User: A tryptophan on an exposed loop stands out at this site on an MmcQ/YjbR family DNA-binding protein from Hyphomicrobiales. How does my 83-residue minibinder meet it?

Target: MMKSRRRPEVPKTVLARLRKACLALPETREEQAWTGTRWRIRKETFAHVLMIADGWPPAYARVAGTDGPACVLTFQSLGPRVDPETFSRAPYFRPLWRPDIVGRILDSDVDCADIAKLLTASYCLLAPKKLVEAVRAGQAADHKTRSQRKKRQ

Starting binder: GYIFYITIDSDGEVRFYLQIDPDEDVIISIAENIDPAQIYRVMDEFEDKIEENGITDPELIEKAMDKFISFLEKVAKKKKKKQ

The two are predicted to dock like this:
Amino acid sequence: MMKSRRRPEVPKTVLARLRKACLALPETREEQAWTGTRWRIRKETFAHVLMIADGWPPAYARVAGTDGPACVLTFQSLGPRVDPETFSRAPYFRPLWRPDIVGRILDSDVDCADIAKLLTASYCLLAPKKLVEAVRAGQAADHKTRSQRKKRQ
Amino acid sequence: GYIFYITIDSDGEVRFYLQIDPDEDVIISIAENIDPAQIYRVMDEFEDKIEENGITDPELIEKAMDKFISFLEKVAKKKKKKQ
């Protein structure tokens, strides 16, 4: 009996790390995209993780320079404008269809803190100013103010 | 199969056509008065409109997105050719 063809899935550990970083940002929604997983603020996608496999999706395979298997993350970034040389080299790539997006090939050893910084910056480029202010304030106070909800019943 | 194509008319209206068979079209209007230099901004809207129009077949969704991204890729290449 022949089993159904299956696309490789985003590694569970990578997905869990991305989920944690994205859902820490206020009013973020996680959704299944046309492929992979996306995180949105309002109507804007600030992070999208997907697999390239057997040359699919073809536009991603072309710009990433690989037929896969490869796990890739796309996000909003001013990096290509400020440092185009860095963002045109591995592990980065530039989706041609959106000049304001950067892609990054993720390996199993990706630094979660580095990724979280990139995703927070992406979110802040797209989110309403009030939410950006809340993110900045929450970062400054987050370390020991989680007990705000535990103030006396 | 399904045939997908995208038009930008003289009013700057961007439409995506899904042709289910020779005699039947589903038309998805994505944006109005779009600046061609900003067409990339409708990608999130396009994906949302696919879902809003009840298109749930994963294979169809993948083909539509591949077609739309390829269209945007071609637009980006023409813009780069500024002689």

Model: All structures and binding outcomes here are computed, not measured. That tryptophan, target Trp34, lies against both of the binder's interface helices, as does target Trp97. Helix 1 also reaches target Arg38, Arg40 and the Arg98–Pro99–Asp100 loop, while helix 2 meets target Trp56 and Leu96.

User: Is E62D+M65I something I'd regret ordering, binding-wise?

Model: Probably; predicted binding gets far worse. In helix 2, Glu62 pairs with target Arg7 and touches Trp56, while Met65 rests on target Trp34. Shorter or branched replacements may not reach as well, but the variant has no reliable pose, and neither mutation can be blamed alone.

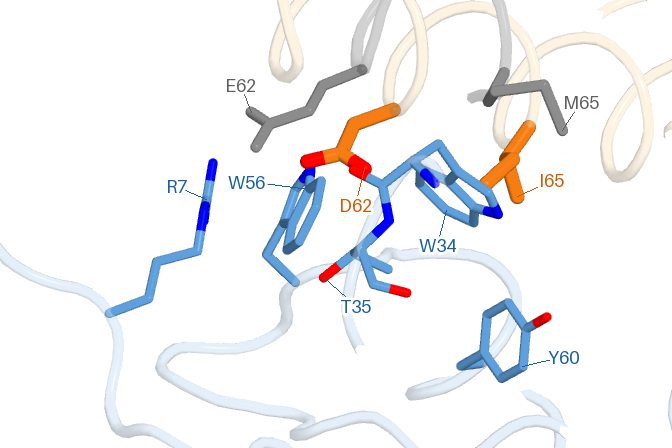
E62D+M65I overlaid on the earlier pose near target Arg7, Trp34 and Trp56, with old side chains gray, new ones orange and target residues blue. Only one of the repeated predictions is pictured each time, with dashes for its possible hydrogen bonds; only those that persist from model to model count as bonds in the text.

User: Would the binder bind better or worse after I39F?

Model: Neither, it should be similar in the model. Ile39 in helix 1 has no consistent partner. Phenylalanine reaches target Pro99, but binder Tyr40 stops packing against target Arg98, perhaps offsetting the gain.

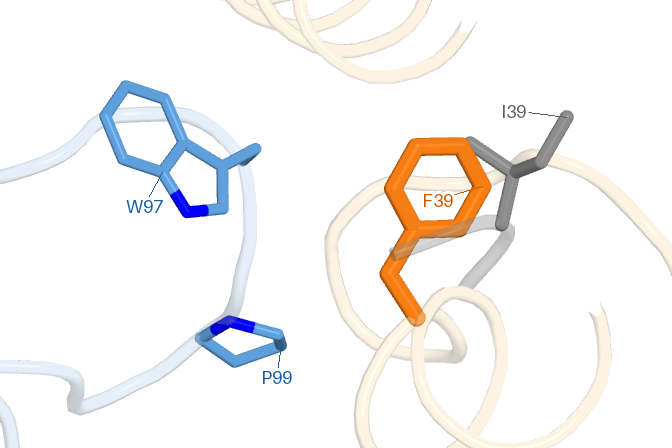
I39F near target Trp97 and Pro99.

User: I only have budget for variants that improve binding. Does D44G+I69V qualify?

Model: It doesn't; predicted binding drops sharply, and the pose becomes uncertain. Binder Asp44 hydrogen-bonds to target Thr45, and Ile69 spans target Trp34 and Trp97. Glycine removes a polar side chain and may loosen helix 1, while valine offers less hydrophobic surface. Either could be responsible.

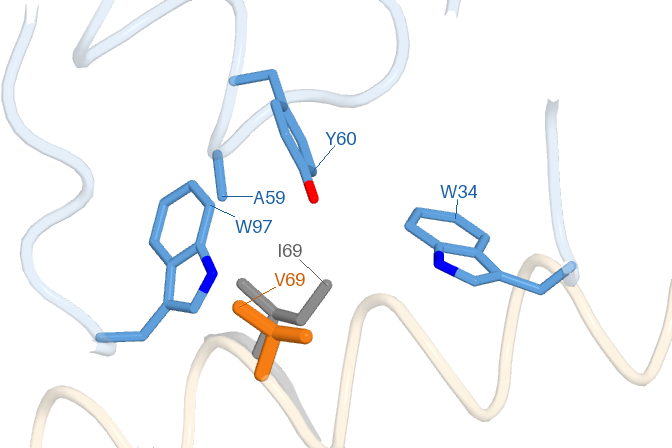
I69V overlaid on the earlier pose, near target Trp34 and Trp97.

User: Would I regret ordering M43Q?

Model: No, it improves predicted binding. Met43 in helix 1 lies against target Trp97 and Arg98. Glutamine has similar reach and hydrogen-bonds to Trp97, suggesting this spot suits a polar tip, although binder Asp44 loses its bond to the backbone of target Thr45. This becomes the running best.

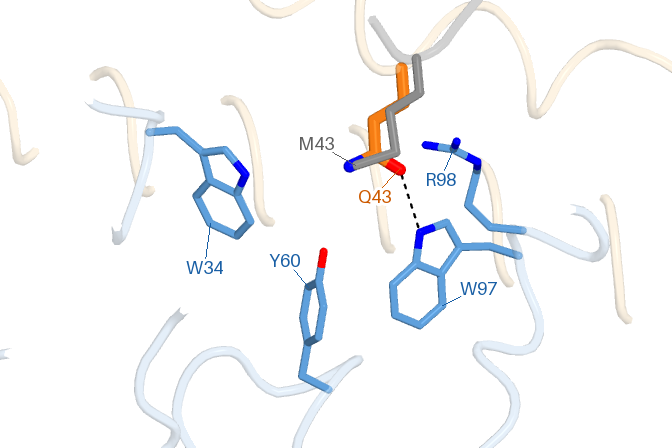
M43Q beside target Trp97 and Arg98.

User: Is binding better or worse with Q43T+A76Q added?

Model: Neither; the prediction is similar. The shorter threonine gives up the bond to target Trp97 and only grazes Arg98. In helix 2, Ala76 touches target Leu96, whereas glutamine reaches Trp97. The effects may cancel, and neither mutation is kept.

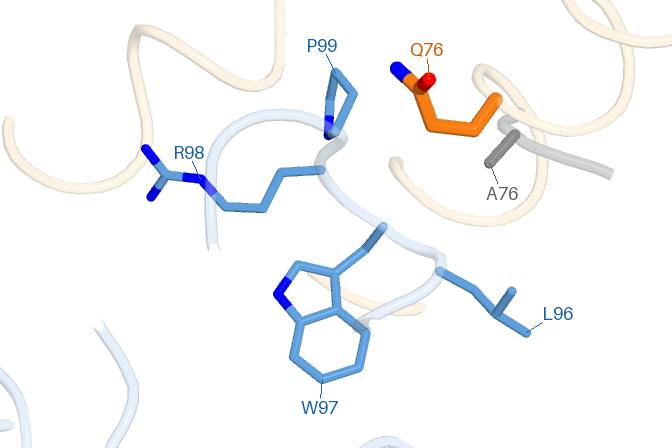
A76Q along target Leu96, Trp97, Arg98 and Pro99.

User: Does A76W earn a place in my budget?

Model: It doesn't; predicted binding goes down. Tryptophan keeps alanine's contact with target Leu96, hydrogen-bonds to its backbone and reaches Pro99. Binder Lys77 loses Leu96, however, so the large ring may crowd this edge.

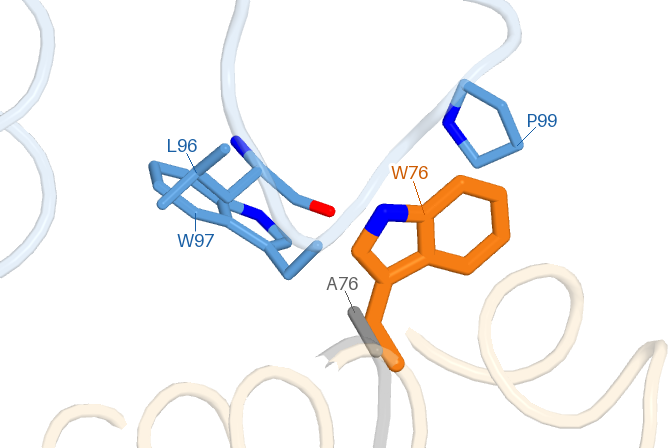
A76W near target Leu96, Trp97 and Pro99.

User: Is D66I an order I'd regret?

Model: Not really; predicted binding is about unchanged. Asp66 in helix 2 hydrogen-bonds to target Trp56. Isoleucine trades that bond for hydrophobic contact with target Trp34, Trp56, Pro57 and Pro58, while binder Tyr40 loses target Arg98 and Asp100. The exchange looks even, so Asp66 stays.

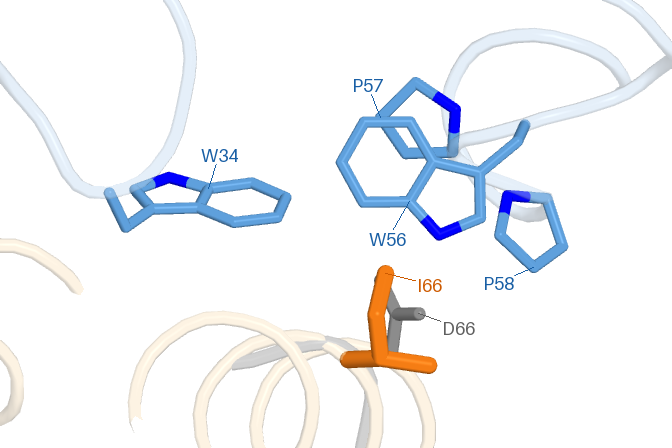
D66I among target Trp34, Trp56, Pro57 and Pro58.

User: Would the binder do better or worse after Y40F+A76L?

Model: Better, by prediction. Phenylalanine covers target Arg98, Pro99 and Asp100 just as tyrosine does, so the hydroxyl seems dispensable. Leucine moves position 76 from target Leu96 onto Trp97, a natural partner for an aliphatic side chain. Binder Asp44 gains a salt bridge to target Arg40, and Gln43 now bonds to target Arg98 rather than Trp97. The credit can't be divided, and both mutations join M43Q in the running best.

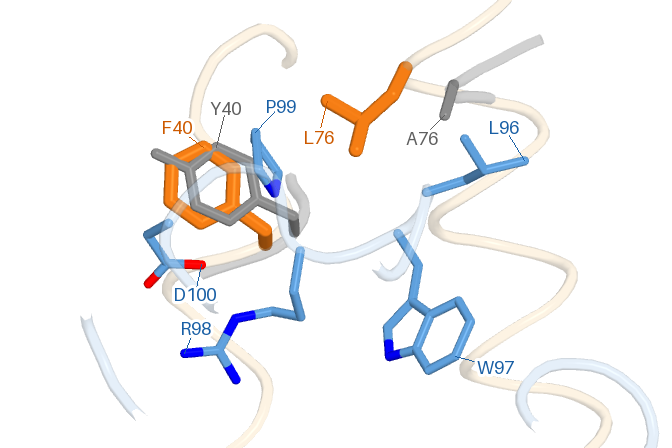
Y40F+A76L beside the target loop from Leu96 to Asp100.

User: On my budget, does F40H qualify?

Model: It doesn't; predicted binding falls steeply. Where Phe40 covers the target loop, histidine only brushes Arg98 and Pro99, and binder Gln43 switches back from target Arg98 to Trp97. A smaller, more polar ring seems a poor substitute.

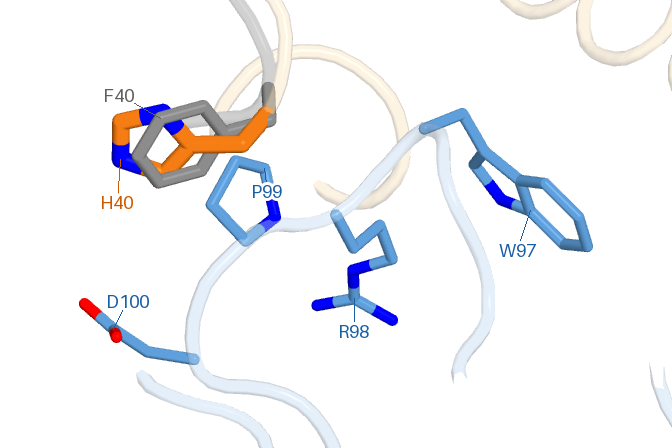
F40H near target Arg98, Pro99 and Asp100.

User: Would I be sorry to order E62M+I69W?

Model: Probably; predicted binding is much worse, with no dependable pose. Methionine cannot replace Glu62's salt bridge to target Arg7, and tryptophan may be too bulky for Ile69's place between target Trp34 and Trp97. This step doesn't separate those explanations.

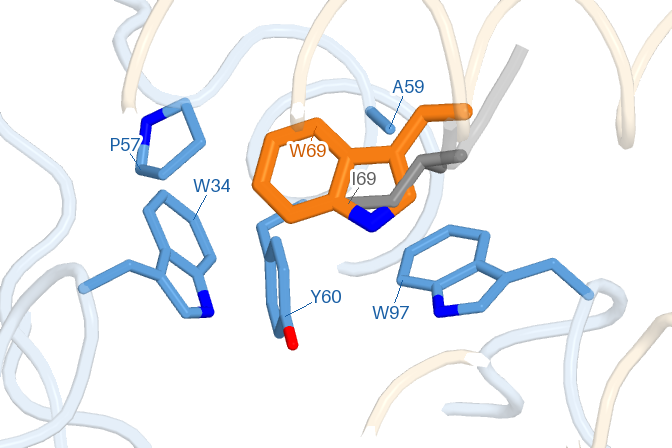
I69W overlaid on the earlier pose, near target Trp34 and Trp97.

User: Better or worse after A37R+F40S?

Model: Far worse, the model suggests. Binder position 37 is in a loop and finds no lasting target partner as alanine or arginine. Serine at 40 hardly reaches target Arg98 and Pro99, making the missing ring the likelier cause.

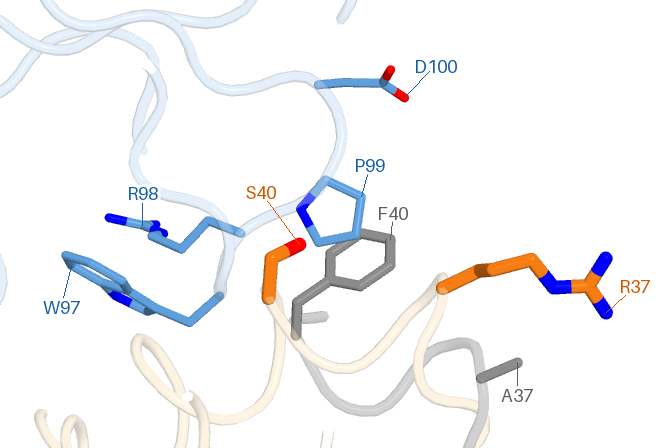
A37R+F40S, with target Trp97, Arg98, Pro99 and Asp100.

User: Does F40S alone make the budget?

Model: It doesn't; predicted binding goes far down, so this mutation is damaging by itself. Ser40 bonds to target Arg98 through its backbone and touches Ile101, but that apparently cannot replace a ring lying across the loop.

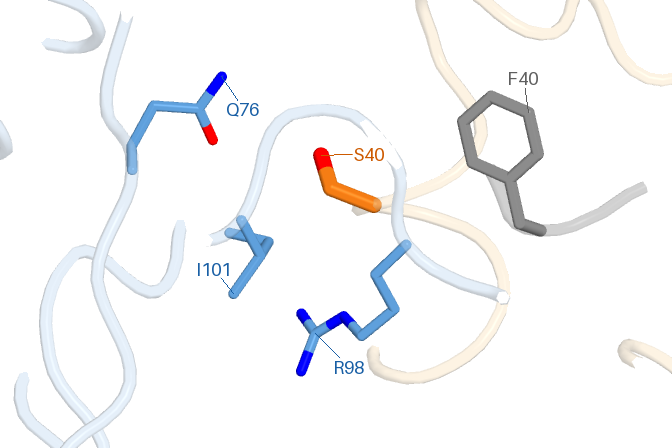
F40S with the old binder overlaid on the new pose, near target Arg98 and Ile101.

User: Is Q38K something I'd regret?

Model: Probably; predicted binding gets worse. Neither glutamine nor lysine holds a target contact from this binder loop, so the contacts don't explain the loss.

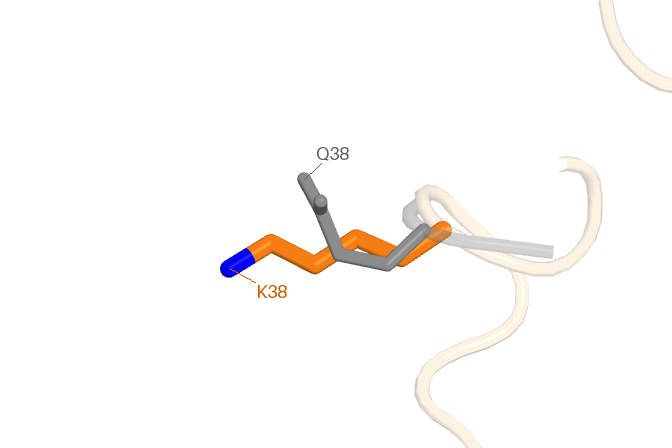
Q38K, with no target residue close enough to draw.

User: Would L76Y bind better or worse?

Model: Worse, according to the prediction. Tyrosine leaves leucine's partner, target Trp97, for Leu96, and binder Asp44 loses its hold on target Arg40. The ring may shift how the helices sit.

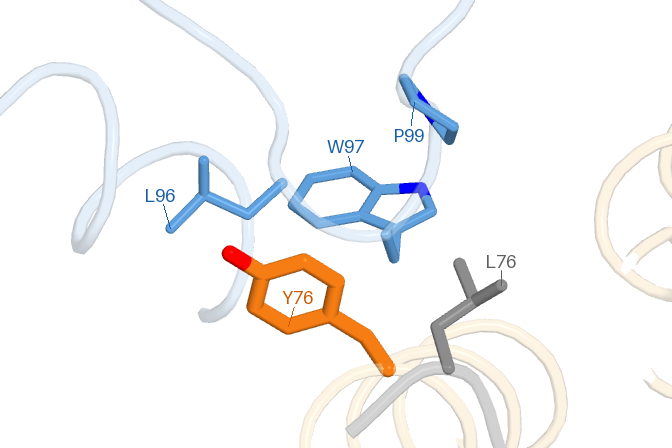
L76Y near target Leu96, Trp97 and Pro99.

User: Does L76W qualify for my budget?

Model: It doesn't; predicted binding drops a long way. Tryptophan also trades target Trp97 for Leu96, while binder Phe40 loses target Arg98 and Asp100. Together with A76W and L76Y, this suggests large aromatics fit poorly here.

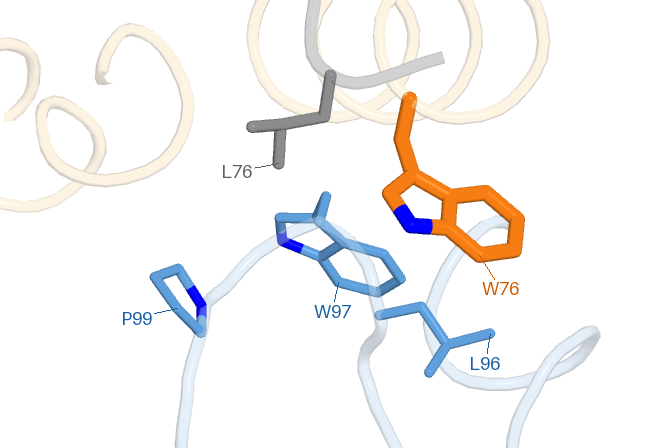
L76W near target Leu96, Trp97 and Pro99.

User: Would I regret D48T+L72Q?

Model: Probably; predicted binding is far worse. Asp48 in helix 1 forms salt bridges with target Arg38 and Arg40, which neutral threonine loses. In helix 2, glutamine still touches target Trp97 but is more polar than Leu72. Both mutations could contribute.

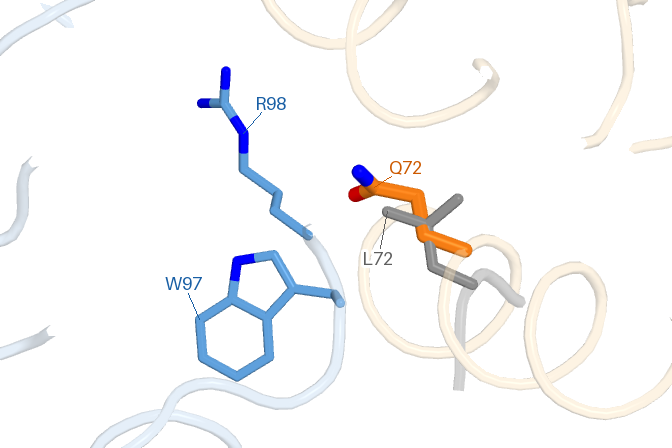
L72Q near target Trp97 and Arg98.

User: Which design is best overall, and what does this target want?

Model: The best carries Y40F+M43Q+A76L. It is predicted to bind far better than the start, with a confidently modelled interface.

Final binder: GYIFYITIDSDGEVRFYLQIDPDEDVIISIAENIDPAQIFRVQDEFEDKIEENGITDPELIEKAMDKFISFLEKVLKKKKKKQ

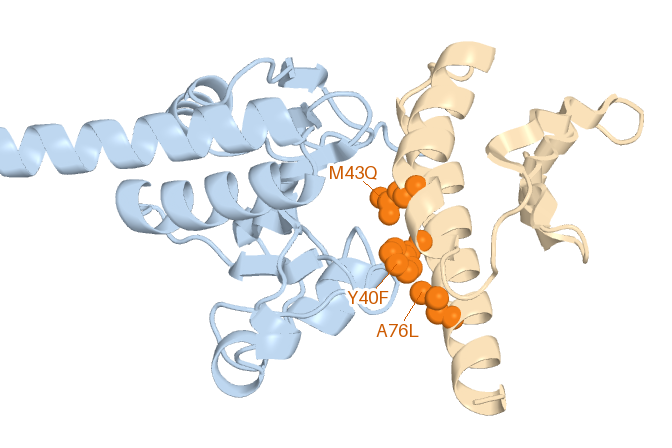
The final complex, with the target pale blue, the binder pale orange and side chains that differ from the start as orange spheres.

The predictions favor a hydrophobic ring at binder position 40, across target Arg98, Pro99 and Asp100, and a hydrogen-bonding glutamine at 43. Aliphatic side chains cover the target's tryptophans: Ile61, Met65 and Ile69 on Trp34, and Ile69, Leu72 and Leu76 on Trp97.

Around them, binder Asp44, Glu47 and Asp48 pair with target Arg38 and Arg40, Glu62 with target Arg7, and Glu73 with target Arg62. The evidence for these acids and for most of the aliphatic patch comes from contacts and paired mutations, so their individual importance is uncertain.

Positions 39 and 66 tolerate the hydrophobic swaps tried, without predicted gain. The predictions argue against histidine or serine at 40, tyrosine or tryptophan at 76, lysine at 38, and paired mutations that alter an interface acid along with the tryptophan-facing patch.